# Minibinder mutations against Thermoflexus cobalamin adenosyltransferase

Target, cobalamin adenosyltransferase from Thermoflexus: MSEQQWDEIPSDLNPHLPMGAPSGGSTSSVDPLIELNAWLGFARACAHSARVQAILLTLQTDLRLLLAHRKDPERFPALSEERVHWLEETREQMEQALPPGFQSPELPGETVSGSILDLASAVAGRARDHQRVEGMDETKTAAQGYLDRLPGMLSALARYEEFLAGAPPA

Starting binder: MSEDEIIERIDELFEDGEASEAEAEAFVLEQIIEFADSSDDEEFEEFLRRIEELAERYGQSELIDIVRMILEALSS

Predicted starting complex, target first:
Amino acid sequence: MSEQQWDEIPSDLNPHLPMGAPSGGSTSSVDPLIELNAWLGFARACAHSARVQAILLTLQTDLRLLLAHRKDPERFPALSEERVHWLEETREQMEQALPPGFQSPELPGETVSGSILDLASAVAGRARDHQRVEGMDETKTAAQGYLDRLPGMLSALARYEEFLAGAPPA
Amino acid sequence: MSEDEIIERIDELFEDGEASEAEAEAFVLEQIIEFADSSDDEEFEEFLRRIEELAERYGQSELIDIVRMILEALSS
Repeated sequence: MSEQQWDEIPSDLNPHLPMGAPSGGSTSSVDPLIELNAWLGFARACAHSARVQAILLTLQTDLRLLLAHRKDPERFPALSEERVHWLEETREQMEQALPPGFQSPELPGETVSGSILDLASAVAGRARDHQRVEGMDETKTAAQGYLDRLPGMLSALARYEEFLAGAPPA
Repeated sequence: MSEDEIIERIDELFEDGEASEAEAEAFVLEQIIEFADSSDDEEFEEFLRRIEELAERYGQSELIDIVRMILEALSS
């Protein structure tokens, strides 16, 4: 195994690579929010409801703006409180769309879409927790509030997709 | 792609109307982020105001909000 390949990595890639990067043996680090956004894209490709697809794309757009702010805070604003309010309202609407007492299985696996959304929810929780460690002396921000609520939003979408899969055809 | 070509592409996207609002917003945000990487603040502000004008013309209210937040950041 040649270690000389590692020595040829340009130095301009090193000073700026690891923002919140995991320690370990990887040759590159992926921002957990970039990973999350990819899972949201997969969930969107699998979702059956056009409303769920649109919500997922909106979540991806919010995360993209959050990432742009982290890279270039002088040009891209921090995520606004309005986005946190939208997230909360949308989650409530999706939960209210379910019949009272609707109950899905505790284990993921009933539908492809619901399973991927439950996976994305778990990934969002990990990404949220990773961000808290990196900014543990920070005051509450809209971005942190958004990330705090994102797992619940994705779980609500999973329940909605599972409900639709059990509904009779129109 | 030049600034004018990007603006023309966005204009066509809105005029065609086949993309959903969320799809149009996602596409336009990507163009904004890419243009930011290759422009100074004055060029970027001019680009954003052109996008704002298009978004207003076609009634793209959510995109208008995003663009205005970015413009406010530039002025602070």

All structures and effects on binding were computed with a model rather than measured.

## The target's R75 and R64

The first step, D41K, replaced an aspartate in binder helix 3 that formed a salt bridge with target R75. All told, the variant was predicted to bind more weakly than the starting design, which remained the running best. The lysine only grazed R75, and exchanging an attractive charge pair for two positive charges probably caused the loss.

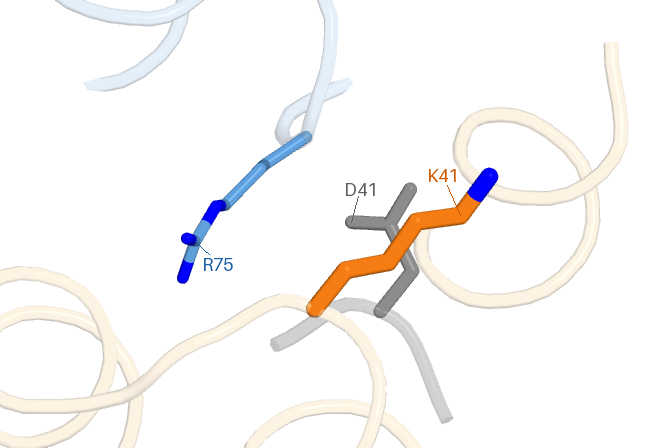
D41K beside target R75, with the old side chain in gray, the new one in orange and target residues in blue. Throughout, dashed lines are the polar contacts of just the one model drawn; only those that persist from model to model count as bonds in the text.

E30Y removed a glutamate in binder helix 2 that paired with target R64. Given this mutation, the binder was expected to bind worse, and it was dropped. The tyrosine lay against R64, but packing apparently could not replace the salt bridge.

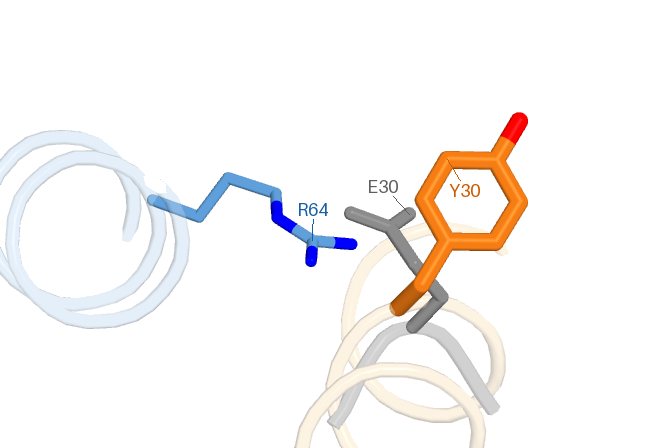
E30Y with target R64.

S39Y changed a binder loop serine whose backbone hydrogen-bonded to target R75. The predicted effect on affinity was detrimental, so serine stayed. The backbone bond survived, leaving no lost contact to explain the result.

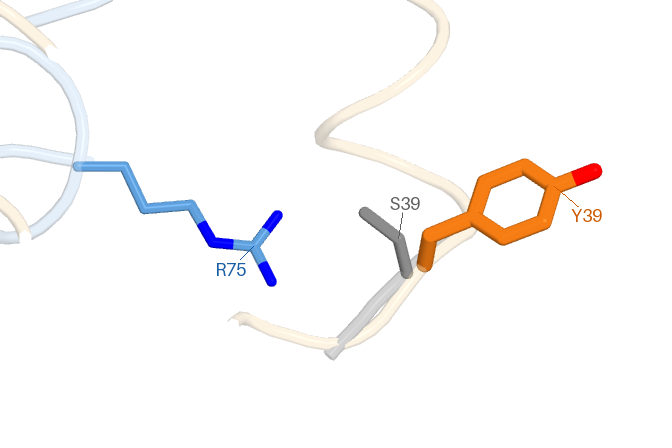
S39Y with target R75.

## Around the target loop from P73 to S80

M69R altered a methionine in binder helix 4 that rested on target P77. With arginine, engagement was predicted to be enhanced, and this design became the running best. The new side chain kept the P77 contact and hydrogen-bonded to the backbone of target A78. Its length and polar tip probably suited a loop with accessible backbone groups.

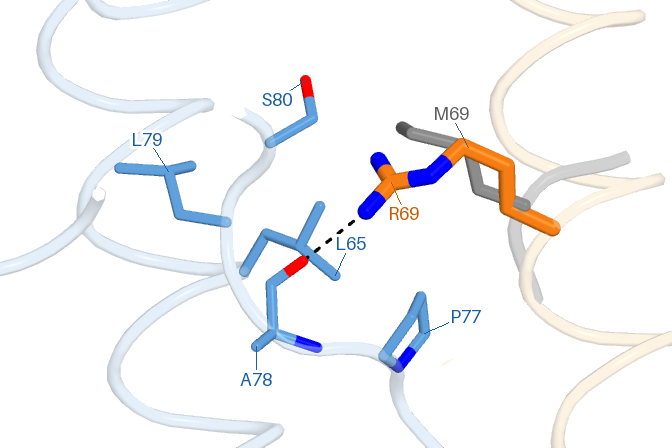
M69R with target L65, P77, A78, L79 and S80.

A36Y enlarged an alanine in binder helix 2 that touched target F76 and made a backbone hydrogen bond to R75. Overall, the variant was predicted to bind far more weakly and was discarded. The model could not place it reliably on the target. A plausible inference is that the helix approached the loop too closely here to admit a ring.

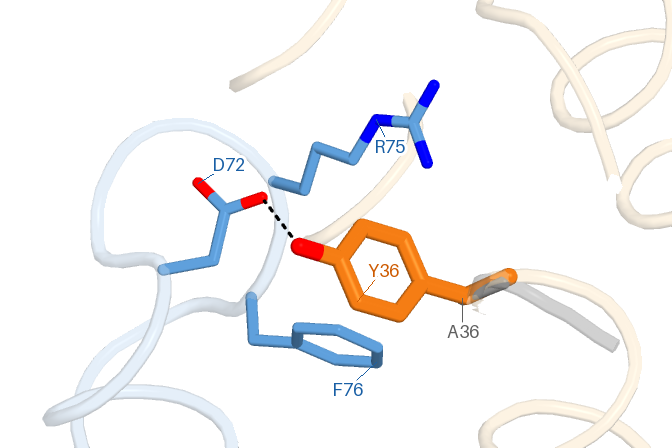
A36Y with target D72, R75 and F76.

A73H replaced an alanine in binder helix 4 that only brushed target E74, R75 and P77. Given histidine, the binder was expected to bind better, and the mutation joined M69R in the running best. The ring packed against target R75, F76 and P77 and hydrogen-bonded to the backbone of target P73 and E74. Elsewhere, binder L29 gained contact with target L65, and binder L74 with target R75. The larger residue probably filled space that alanine had left empty.

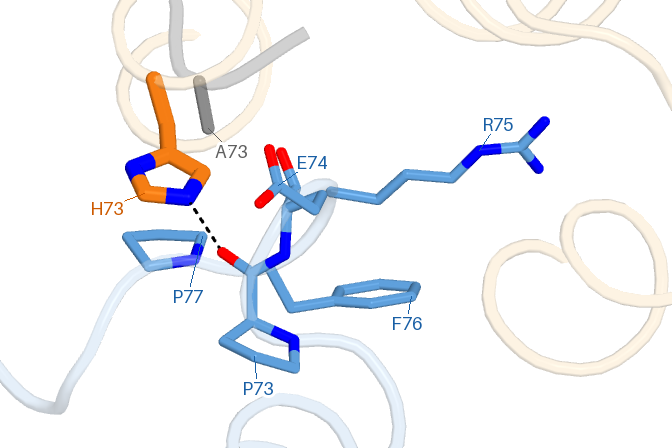
A73H with target P73, E74, R75, F76 and P77.

R69K exchanged the binder arginine, which now lay against target P77 and S80 and bonded to the A78 backbone. No effect on affinity was expected, and arginine was retained. Lysine gave up those contacts but formed a salt bridge with target E82, suggesting that either long, basic side chain could find a polar partner here.

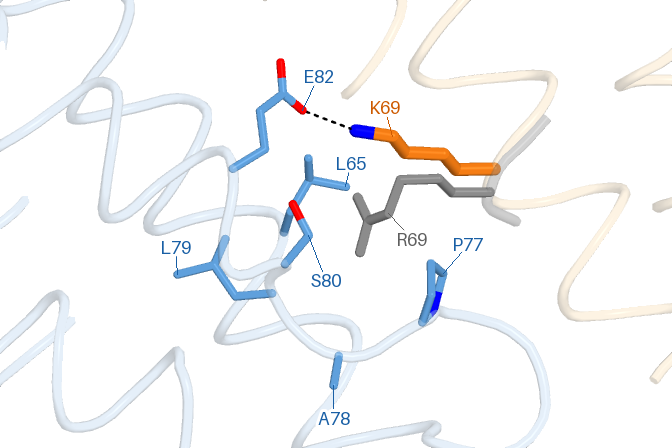
R69K with target L65, P77, A78, L79, S80 and E82.

D40P changed a binder loop aspartate that by this stage had only marginal contact with target R75. Engagement was predicted to be preserved, and the running best stood. Proline was equally peripheral, which may explain the tolerance. Binder H73 lost its bond to the target E74 backbone at no evident cost.

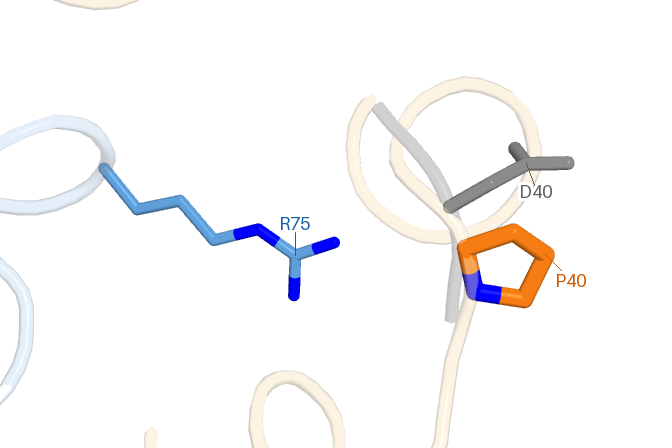
D40P with target R75.

F44L shrank a phenylalanine in binder helix 3 that packed against target R75 and F76. On balance, the variant was predicted to bind no differently and was not adopted. Leucine reached only R75, and the salt bridge from binder D37 to target K71 disappeared. Neither lost contact seemed essential.

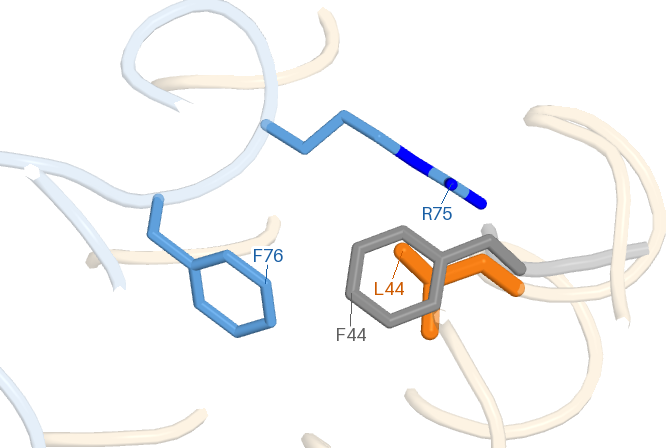
F44L with target R75 and F76.

L74A shortened a leucine in binder helix 4 that touched target R75. With alanine, the binder was expected to bind about as well, and leucine stayed. The R75 contact persisted, so the longer side chain probably added little. Binder H73 again lost its bond to the target E74 backbone.

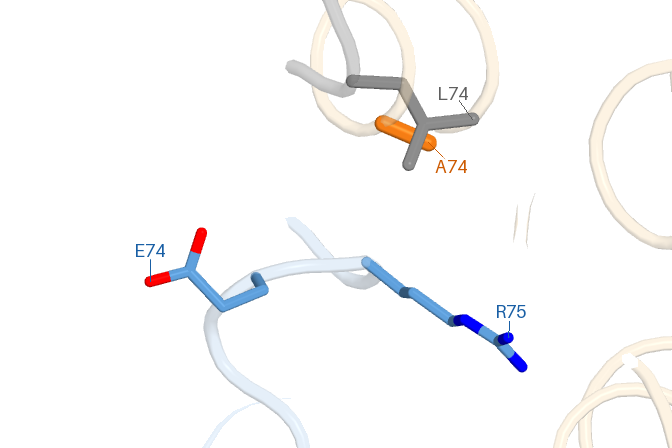
L74A with target E74 and R75.

## Binder helices 2 and 4

L29I swapped a leucine in binder helix 2, seated against target T61 and L65, for its isomer. The predicted effect on affinity was beneficial, and the mutation entered the running best. Isoleucine touched the same two residues, while binder E30 gained packing against target R64. The different branching may have fitted the target helix better, although the contacts alone did not establish why.

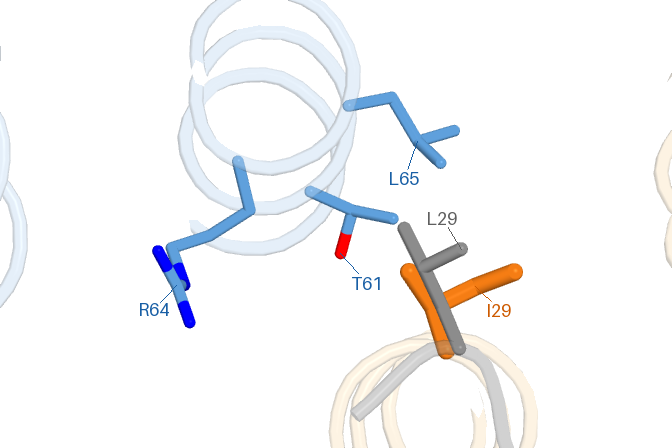
L29I with target T61, R64 and L65.

I33V trimmed an isoleucine in binder helix 2 that contacted target R64, A68 and F76. Engagement was predicted to hold steady, and the running best was unchanged. Valine reached all three residues, so a slightly smaller branched side chain apparently sufficed, even though binder E30 no longer packed on R64.

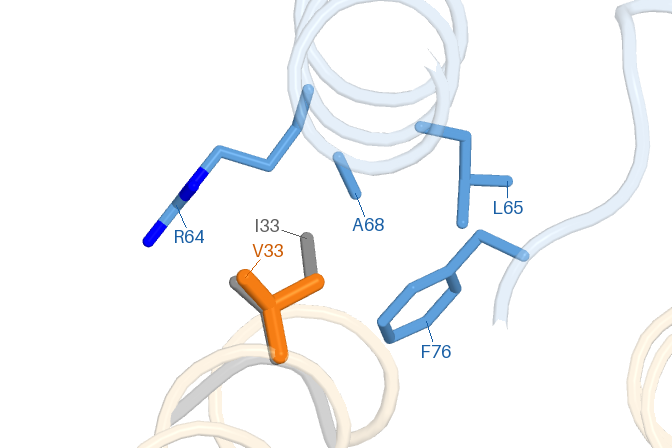
I33V with target R64, L65, A68 and F76.

H73L replaced the binder histidine, which at this point bonded to the target P73 backbone and lay against R75, F76 and P77. All told, the variant was predicted to bind no differently, and histidine was kept. Leucine packed along target E74 through P77 without the hydrogen bond, while binder E30 and L74 lost their packing on target R64 and R75, respectively. The result suggested that filling this space mattered more than hydrogen bonding.

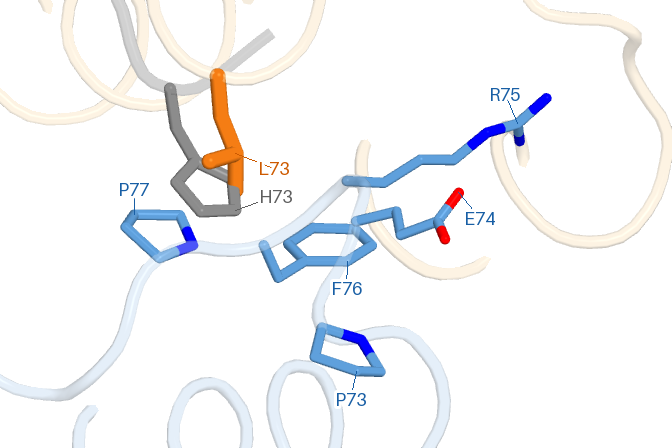
H73L with target P73, E74, R75, F76 and P77.

A24Q changed an alanine in binder helix 2 that had no consistent contact with the target. Given glutamine, the binder was expected to bind much as before, and the mutation was left out. Glutamine likewise found no steady partner, as expected for a position away from the interface. Binder E30 again lost its packing on target R64.

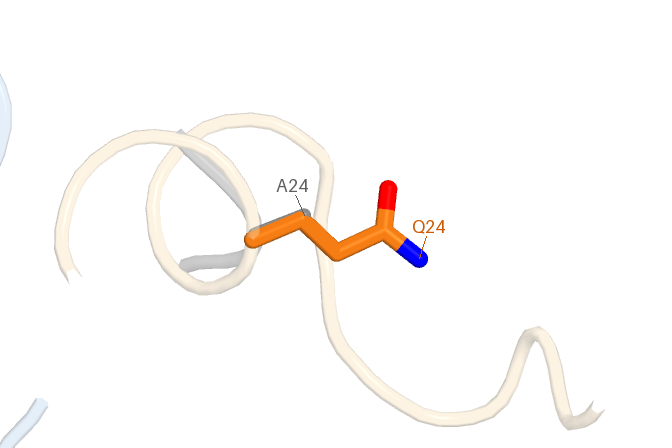
A24Q, with the old binder overlaid on the new pose and no target residue close enough to draw.

I33F introduced a ring in place of the binder isoleucine touching target R64, A68 and F76. The expected effect on affinity was detrimental, so isoleucine remained. Phenylalanine kept those contacts and added target L65, but was probably too bulky for a site that accepted isoleucine and valine. Binder E30 also lost its packing on R64, though neutral mutations had done the same.

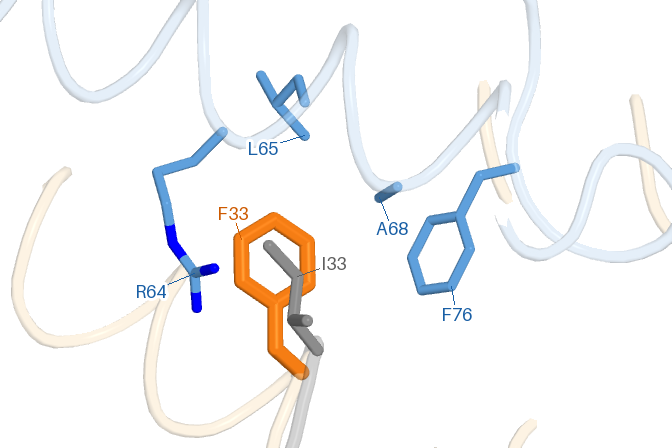
I33F with target R64, L65, A68 and F76.

D37L removed an aspartate in binder helix 2 that formed a salt bridge with target K71. Engagement was predicted to be preserved, and the mutation was not carried forward. Leucine made no lasting target contact, implying, as with F44L, that this bridge contributed little.

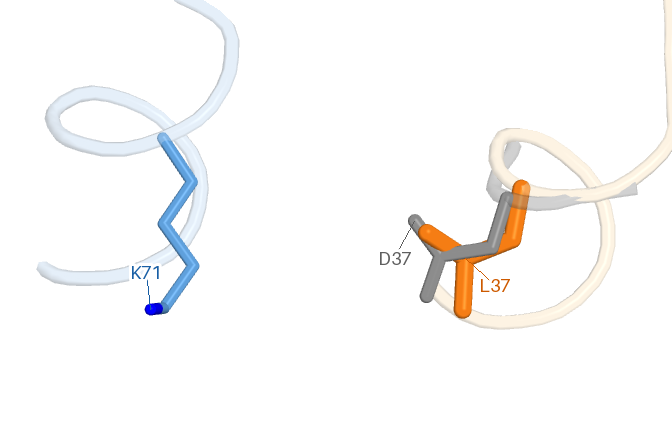
D37L with target K71.

## The complete interface

The overall best design carried L29I, M69R and A73H. It was predicted to bind far better than the starting design, with a confidently modelled interface.

Final binder: MSEDEIIERIDELFEDGEASEAEAEAFVIEQIIEFADSSDDEEFEEFLRRIEELAERYGQSELIDIVRRILEHLSS

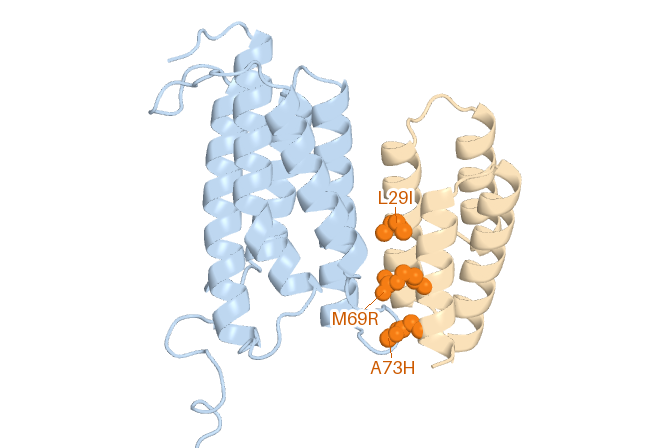
The final complex, with the target in pale blue, the binder in pale orange and the side chains that differ from the start as orange spheres.

The predictions favored a binder that gripped both the target helix spanning A54 to K71 and the loop after it. Along the helix, binder A22, E23 and A26 met target L57, although they were never varied. Isoleucine was preferred to leucine at binder position 29, against target T61 and L65, and isoleucine or valine suited position 33. Acidic residues were favored at binder positions 30 and 41, opposite target R64 and R75.

At the loop, binder I32, I33, A36, F44 and I70 surrounded target F76. The predictions favored a long, basic side chain at binder position 69 and a space-filling one, histidine or leucine, at position 73. Binder positions 24, 37, 40, 44 and 74 each tolerated the one substitution tried. The changes to avoid were a positive charge at 41 and aromatic residues at 30, 33, 39 and especially 36, where the model preferred the small alanine.